# Side-chain changes in a helical minibinder against a bacterial PIN domain protein

The starting design, a 71-residue minibinder, laid two helices and their connecting loop against a bacterial PIN domain-containing protein.

Target: MNAYVVDTNVAIAANEINCPQASPTCVLKCVAALEEARNGIVCIDNFYHIMQEYMNNLSLAGQPGVGDFFMKWIFDNQGNPDHCEMVEVTPLNGNPKGFEEFPDDEGLADFDLSDRKFVVVALKSQYAPPILNATDSDWWHARDALNQVGVQVRFLCPEQFNE

Starting binder: MTPEQELAQAVADAHEFFRAWRERKAAQPPDQPEPPMDNPEYPGGLEGVIRNLATSFLRYEADQARKAARR

Here is the predicted structure of the unmutated complex.
């Protein structure tokens, strides 16, 4: 049984399968990763910051895509421990994007506040899940610092980052 | 079928699934809620379409890796 933290950009990228101009390789990698995660355990926070970000960026209105259906699946299954882990996190007073559990590491001092919830969930999860990520260069630049604090990031579209 | 042909078919099936949904929506009076995403013409509905995409892509990737390893 495998567990995952899923960055919203994976679902956003997977939605591109609906469009003729989509990049087939990265898009297909994201589709496959969402299916892998749906068949395992998706880790989300108990303050619903992750679920709220999914709902802010994904919608069943109009022409829903693969990523929009992933959001719907998680919403419907978030109370089922066979499919979702609700991870206890501690938001900072006065900064709802900050968390007490976020590492006090110099290499992460500038890490995007809006992404810290994924890191904290991965650290607090009982499963030590990887964080699935598609195309965010901020995650790529932080990858060594994240690894040093025990967070694995699985970059689904690594060919999109210059070496 | 080759893995490439299976993947192309899986992509075509996904596009057809969403195209069929658009046709059902366009056929509704404008004051109706959106049609359900379930499409009984596809085995397993939406979950089946997604699973087929995922498995076809993973098989294609494995085949590409085997071809690269022979070089």
């Amino acid at each position: 049984m495998n567990a995952y933290v899923v960055d919203t950009n994976v679902a956003i990228a997977a939605n591109e399968i609906n469009c003729p101009q989509a990049s087939p390789t990265c898009v297909l990698k994201c589709v496959a990763a969402l299916e892998e995660a749906r068949n395992g355990i998706v880790c989300i926070d108990n303050f619903y910051h992750i679920m709220q970000e999914y709902m802010n960026n994904l919608s069943l209105a109009g022409q829903p895509g693969v990523g929009d259906f992933f959001m719907k699946w998680i919403f419907d299954n978030q109370g089922n421990p066979d499919h979702c882990e609700m991870v206890e996190v501690t938001p900072l007073n006065g900064n709802p994007k900050g968390f007490e559990e976020f590492p006090d590491d110099e290499g992460l001092a500038d890490f995007d506040l809006s992404d810290r919830k994924f890191v904290v969930v991965a650290l607090k999860s009982q499963y030590a899940p990887p964080i699935l990520n598609a195309t965010d260069s901020d995650w790529w630049h932080a990858r060594d610092a994240l690894n040093q604090v025990g967070v694995q990031v699985r970059f689904l579209c690594p060919e999109q980052f210059n070496e | 079928m080759t893995p490439e042909q299976e993947l192309a078919q899986a992509v075509a099936d996904a596009h057809e699934f969403f195209r069929a949904w658009r046709e059902r929506k366009a056929a509704q009076p404008p004051d109706q809620p959106e049609p359900p995403m379930d499409n009984p013409e596809y085995p397993g509905g939406l979950e089946g379409v997604i699973r087929n995409l995922a498995t076809s892509f993973l098989r294609y990737e494995a085949d590409q890796a085997r071809k690269a390893a022979r070089r």

The binder's first helix and loop met the target's loops around Ile17 and Gly62. Its second helix lay along the target's helical face from Leu28 to Arg38.

All structures and effects described here were computed, not measured. Each mutant was compared with the reference, the best binder up to that point.

## Phe18→Met, Phe57→Tyr, Glu61→Asp

On the binder, Phe18 rested against target Asn18 and Gly65, Phe57 covered target Leu28 and Lys29, and Glu61 grazed that lysine. Predicted binding was far weaker. No reliable pose emerged, and the loss could not be assigned to one change.

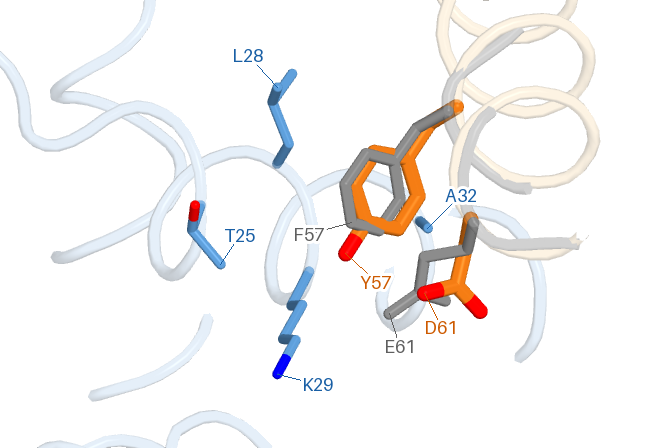
Phe57→Tyr and Glu61→Asp overlaid on the earlier pose near target Leu28 and Lys29, with old side chains gray, new ones orange and target residues blue. Dashes in these pictures mark polar contacts in a single prediction; the text goes by what most predictions agree on, which may be fewer bonds.

## His15→Arg, Glu34→Asp

His15 in the first helix and Glu34 in the loop hydrogen-bonded to the backbones of target Ile17 and Gly62, respectively. The pair was predicted to be advantageous and became the reference. Arg15 kept its bond, while Asp34 only brushed target Leu60 and Ala61. New packing by binder Phe18 and Leu53 may explain the gain.

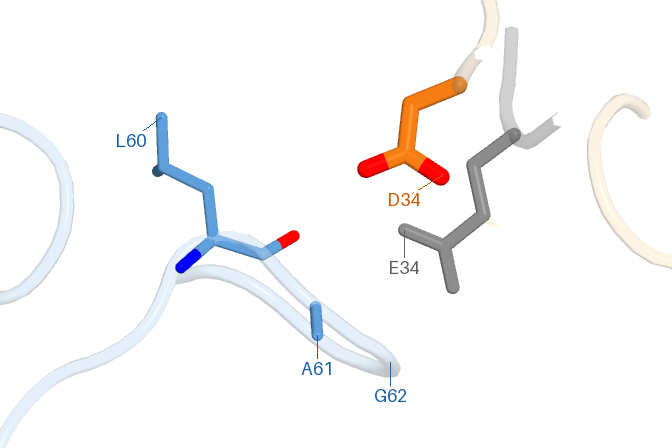
Glu34→Asp beside target Leu60, Ala61 and Gly62.

## Asp34→Ile

Asp34 lay lightly against target Leu60 and Ala61. Isoleucine was predicted to be tolerated, without improving on the reference. It packed against target Leu60, but binder Trp21 lost target Gly62, perhaps offsetting the added hydrophobic contact.

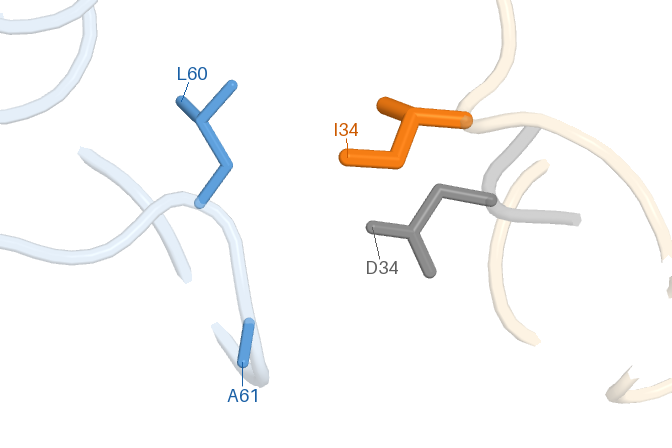
Asp34→Ile beside target Leu60 and Ala61.

## Asp34→Leu, Leu58→Glu, Glu61→Lys

Asp34 skimmed target Leu60, while in the second helix Leu58 covered target Ala32 and Glu61 grazed target Lys29. The combination was predicted to be severely damaging, and its placement was uncertain. A charge against the alanine, or lysine beside lysine, could have been responsible.

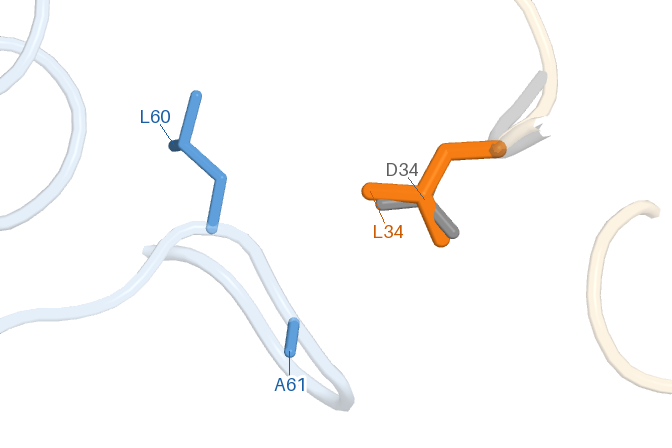
Asp34→Leu overlaid on the earlier pose near target Leu60 and Ala61.

## Phe18→Leu

Phe18 now reached target Ile17, Asn18, Pro64, Gly65 and Val66. With leucine, predicted binding was weaker. Leu18 touched only target Gly65 and Phe69, suggesting that the broad aromatic ring was needed to span the two target loops.

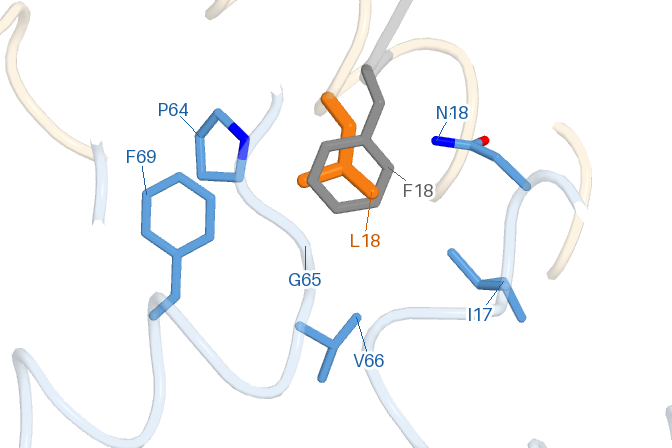
Phe18→Leu among target Ile17, Asn18, Pro64, Gly65 and Phe69.

## Arg22→Lys, Glu47→Tyr, Leu58→Ala

Arg22 leaned on target Gln63, Glu47 met target Phe69 and formed a salt bridge with target Arg38, and Leu58 covered target Ala32. Predicted binding was essentially unchanged, so the reference stayed. Lys22 touched target Gly62 and Gln63, Tyr47 lay against target Arg38 and Trp73, and Ala58 lost steady contact. Aromatic packing may have compensated for the salt bridge.

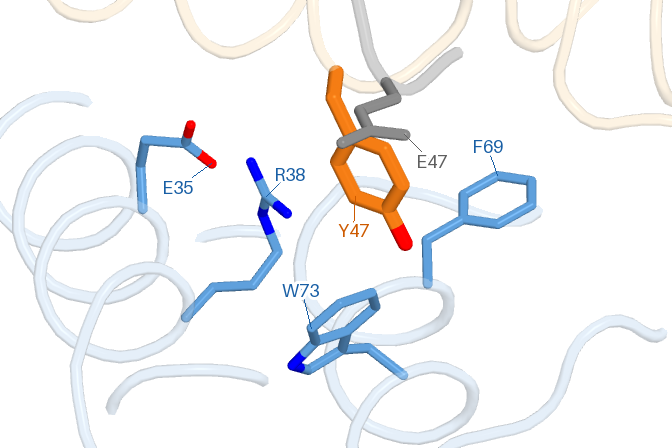
Glu47→Tyr near target Arg38, Phe69 and Trp73.

## Glu47→Asp, Phe57→Tyr, Glu61→Leu

Glu47 paired with target Arg38, Phe57 covered target Leu28 and Lys29, and Glu61 just reached that lysine. These changes were predicted to be damaging. Without a dependable pose, a shortened acid and an added hydroxyl remained only possible causes.

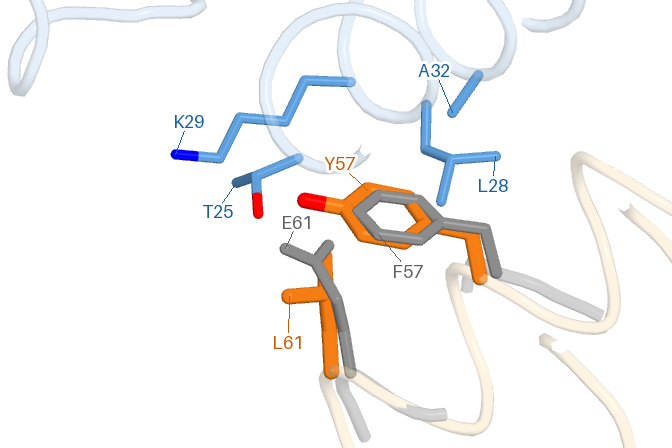
Phe57→Tyr and Glu61→Leu near target Leu28 and Lys29.

## Arg51→Lys, Phe57→Pro

In the second helix, Arg51 formed a salt bridge with target Glu35 close to the like-charged target Arg38, and Phe57 lay over target Leu28 and Lys29. Predicted binding was much weaker, with no trustworthy pose. Proline removes the aromatic ring and cannot donate a helical hydrogen bond, making it the likelier cause.

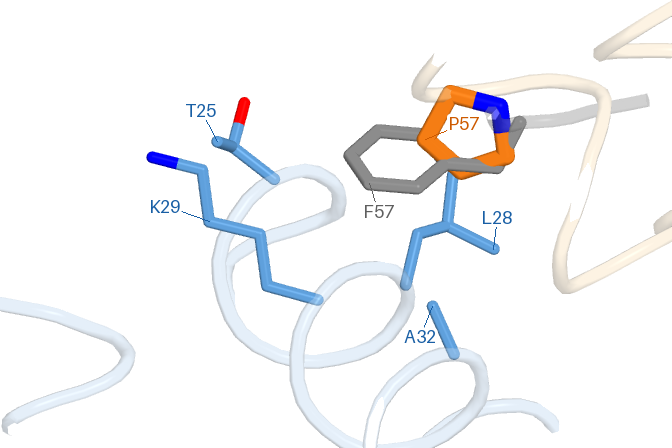
Phe57→Pro near target Leu28 and Lys29.

## Arg51→Lys

Arg51, paired with target Glu35 beside target Arg38, was now changed alone. Lysine was predicted to be highly advantageous and joined the reference. Lys51 lost the salt bridge and stayed near target Arg38, so the contacts did not explain the gain. The result did implicate proline in the previous mutant.

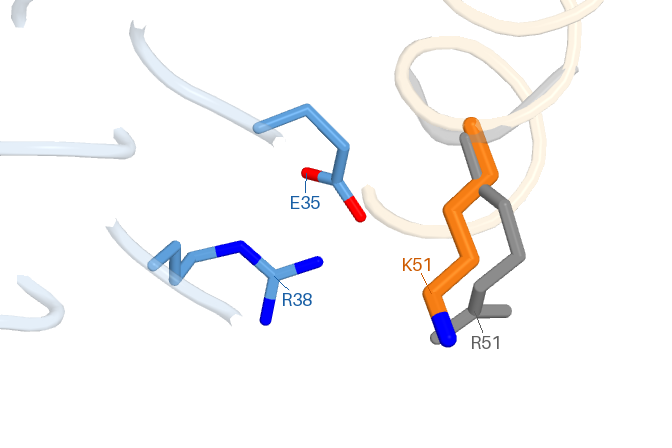
Arg51→Lys beside target Glu35 and Arg38.

## Leu7→Lys, Leu53→Ile, Phe57→Met

Leu7 in the first helix and Phe57 in the second both contacted target Leu28, while Leu53 met target Val31. Predicted binding was far weaker, and no pose was convincing. Disturbing three residues on one hydrophobic patch probably cost too much packing.

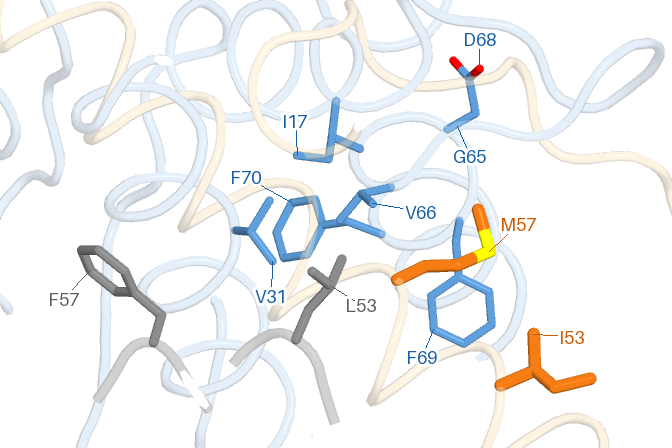
Leu53→Ile and Phe57→Met overlaid on the earlier pose, with target Ile17, Val31 and Val66.

## Arg22→Lys, Glu61→Arg

Arg22 now only brushed target Asn18, as Glu61 did target Lys29. The pair was predicted to be very damaging and could not be placed reliably. Lys22 had appeared in a tolerated mutant, so repulsion between Arg61 and target Lys29 seemed the more plausible reason.

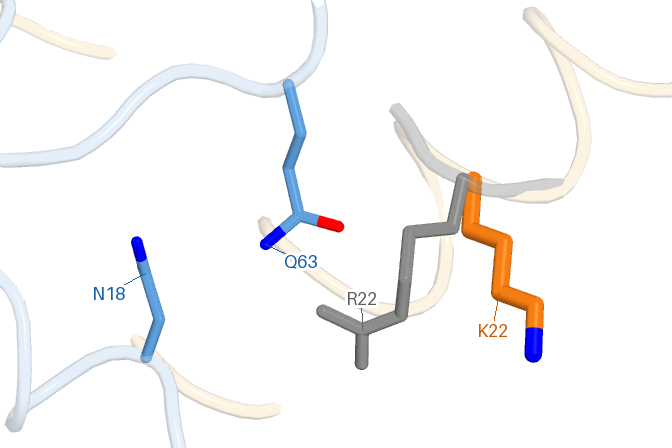
Arg22→Lys overlaid on the earlier pose near target Asn18 and Gln63.

## Val11→Arg

Val11, in the first helix, sat against target Leu28. Arginine made predicted binding much weaker and left the pose unresolved. A long, charged side chain probably could not fit this hydrophobic contact.

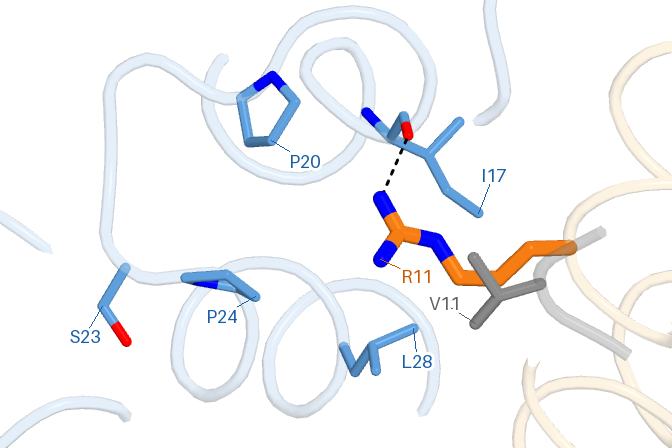
Val11→Arg near target Ile17, Pro20 and Leu28.

## Leu46→Glu, Phe57→Tyr, Glu61→His

Leu46, in the second helix, rested on target Phe69, while Phe57 covered target Leu28 and Lys29 and Glu61 grazed the latter. The mutant was predicted to be severely damaging, with no credible pose. Burying glutamate against an aromatic ring may have contributed, though Tyr57 had also appeared in two weaker mutants.

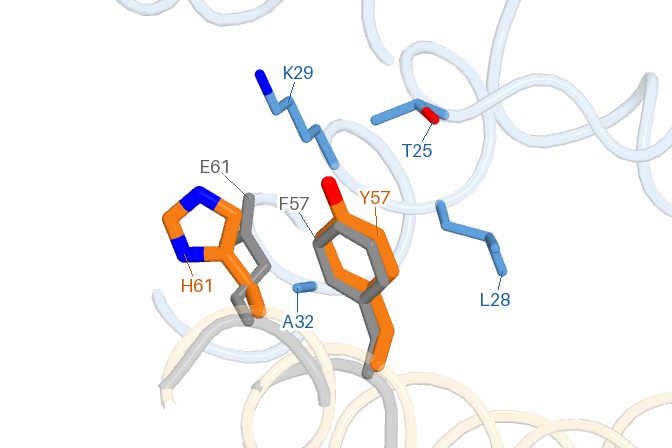
Phe57→Tyr and Glu61→His overlaid on the earlier pose near target Leu28 and Lys29.

## Asp31→Gly, Met37→Asn, Asn52→Asp

Met37, in the loop, packed against target Pro64, whereas neither Asp31 nor Asn52 had a steady target contact. Predicted binding was stronger, and all three changes entered the reference. Asn37 hydrogen-bonded to the target's Gly62 backbone and to Gln63, which binder Phe17 and Phe18 now also touched. Its amide plausibly suited this polar loop edge, although it was never tested alone.

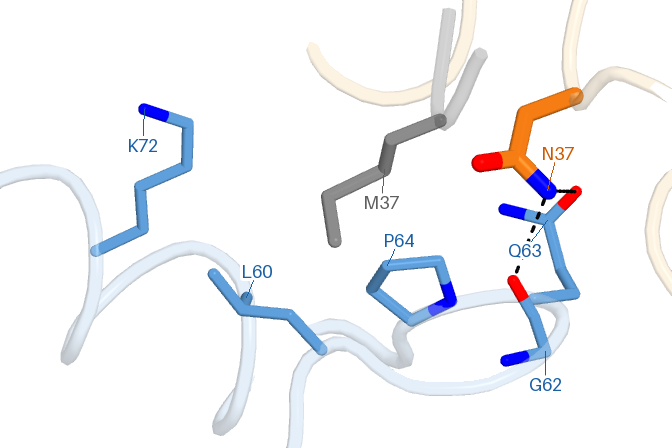
Met37→Asn beside target Gly62, Gln63 and Pro64.

## Lys51→Arg

Lys51 sat near target Arg38. Restoring arginine was predicted to be strongly damaging. Arg51 scarcely reached target Glu35, and binder Asn37 lost its bond to target Gln63. The bulkier group may have shifted how the binder sat.

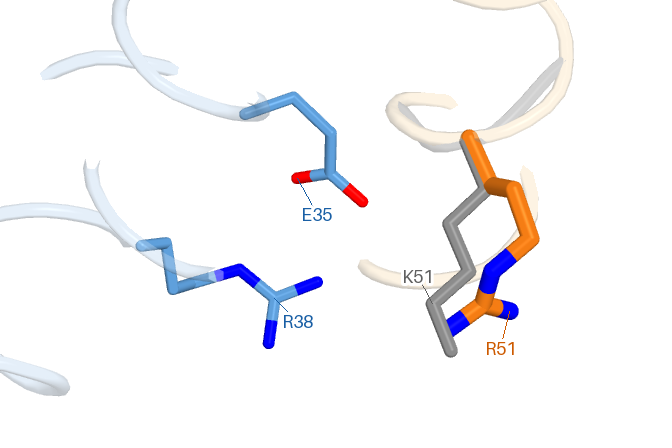
Lys51→Arg beside target Glu35 and Arg38.

## Asp34→Glu

Asp34 now hydrogen-bonded to the backbone of target Gly62. With one more methylene, predicted binding was far weaker. Glu34 kept the bond, but binder Asn37 lost both of its own, and Phe17 left target Gln63. The longer acid probably disturbed this neighboring network.

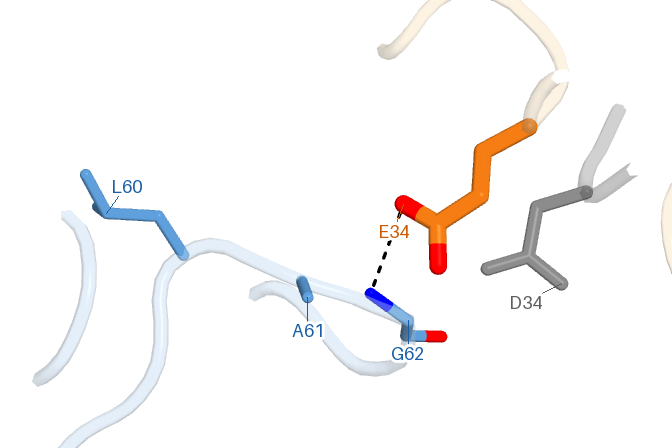
Asp34→Glu beside target Leu60, Ala61 and Gly62.

## Val11→Ile, Phe18→Leu, Lys51→Asn

Val11 touched target Leu28, Phe18 spanned target Ile17, Gln63 and Gly65, and Lys51 neighbored target Arg38. Together the changes were predicted to be highly damaging, and the pose shifted. Ile11 kept its contact, Asn51 grazed target Glu35, and Leu18 again met only target Gly65 and Phe69. Binder Trp21 left target Gly62 and Gln63. Losing the ring likely contributed, as Leu18 had been unfavorable alone.

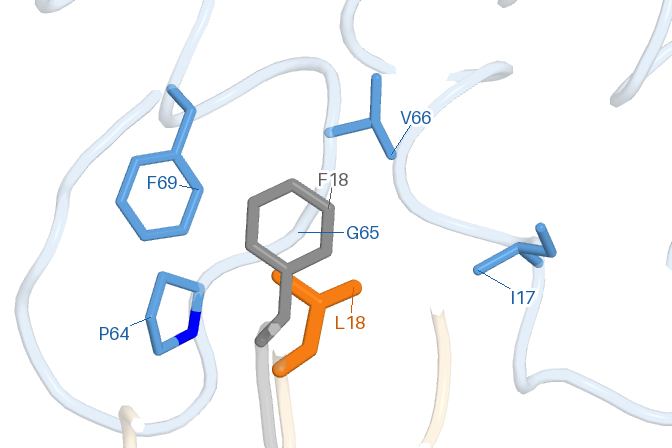
Phe18→Leu near target Ile17, Gly65 and Phe69, with the old binder overlaid on the new pose.

## Phe18→His, Lys51→Asp

Phe18 bridged target Ile17, Gln63 and Gly65, and Lys51 lay by target Arg38. Predicted binding was much weaker, and the pose was uncertain. Histidine may have been too small and polar, or aspartate may have been repelled by target Glu35.

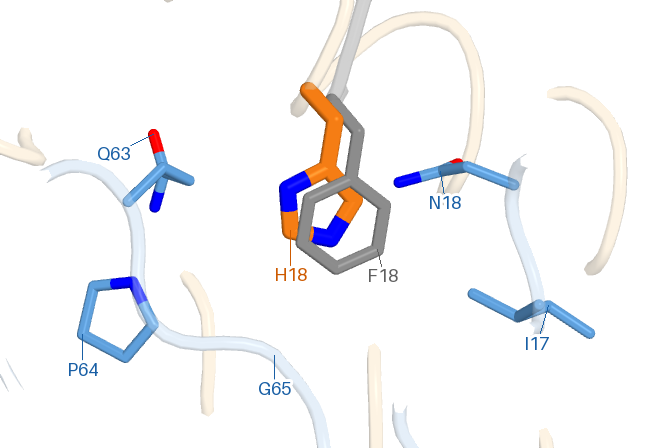
Phe18→His near target Ile17, Gln63 and Gly65.

## What this target wants from a binder

The best design carried His15→Arg, Asp31→Gly, Glu34→Asp, Met37→Asn, Arg51→Lys and Asn52→Asp. Its interface was modelled confidently, and its predicted binding was far stronger than at the start.

Final binder: MTPEQELAQAVADAREFFRAWRERKAAQPPGQPDPPNDNPEYPGGLEGVIKDLATSFLRYEADQARKAARR

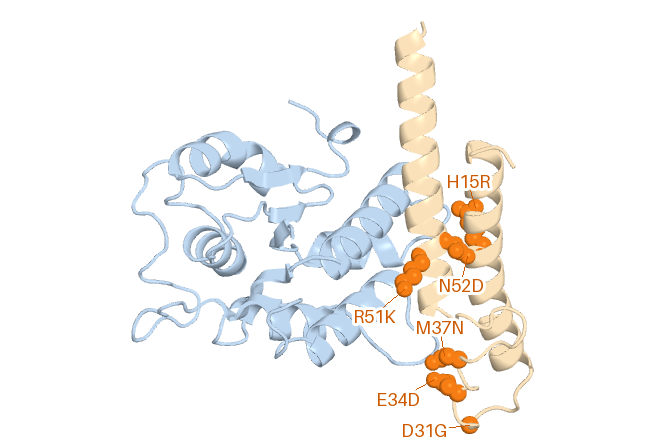
The final complex, with the target pale blue, the binder pale orange and side chains that differ from the start as orange spheres.

The predictions favored hydrophobic cover on the target's helices: binder Leu7, Val11 and Phe57 on target Leu28, Leu53 on target Val31, and Leu46 and Ile50 on target Phe69. At the target's loops, they favored aromatic Phe18 and Trp21 on the binder, with Arg15 bonding to the target's Ile17 backbone and the short, polar Asp34 and Asn37 bonding around target Gly62 and Gln63. Near target Arg38, lysine clearly outperformed arginine at binder position 51, despite giving up a salt bridge. Binder positions 22, 47 and 58 appeared more forgiving.

On the binder, the predictions argued against Arg11, Leu18 and, once Asn37 was present, Glu34. Every mutant that replaced Phe57 or Glu61 also fared worse, although neither residue was changed alone.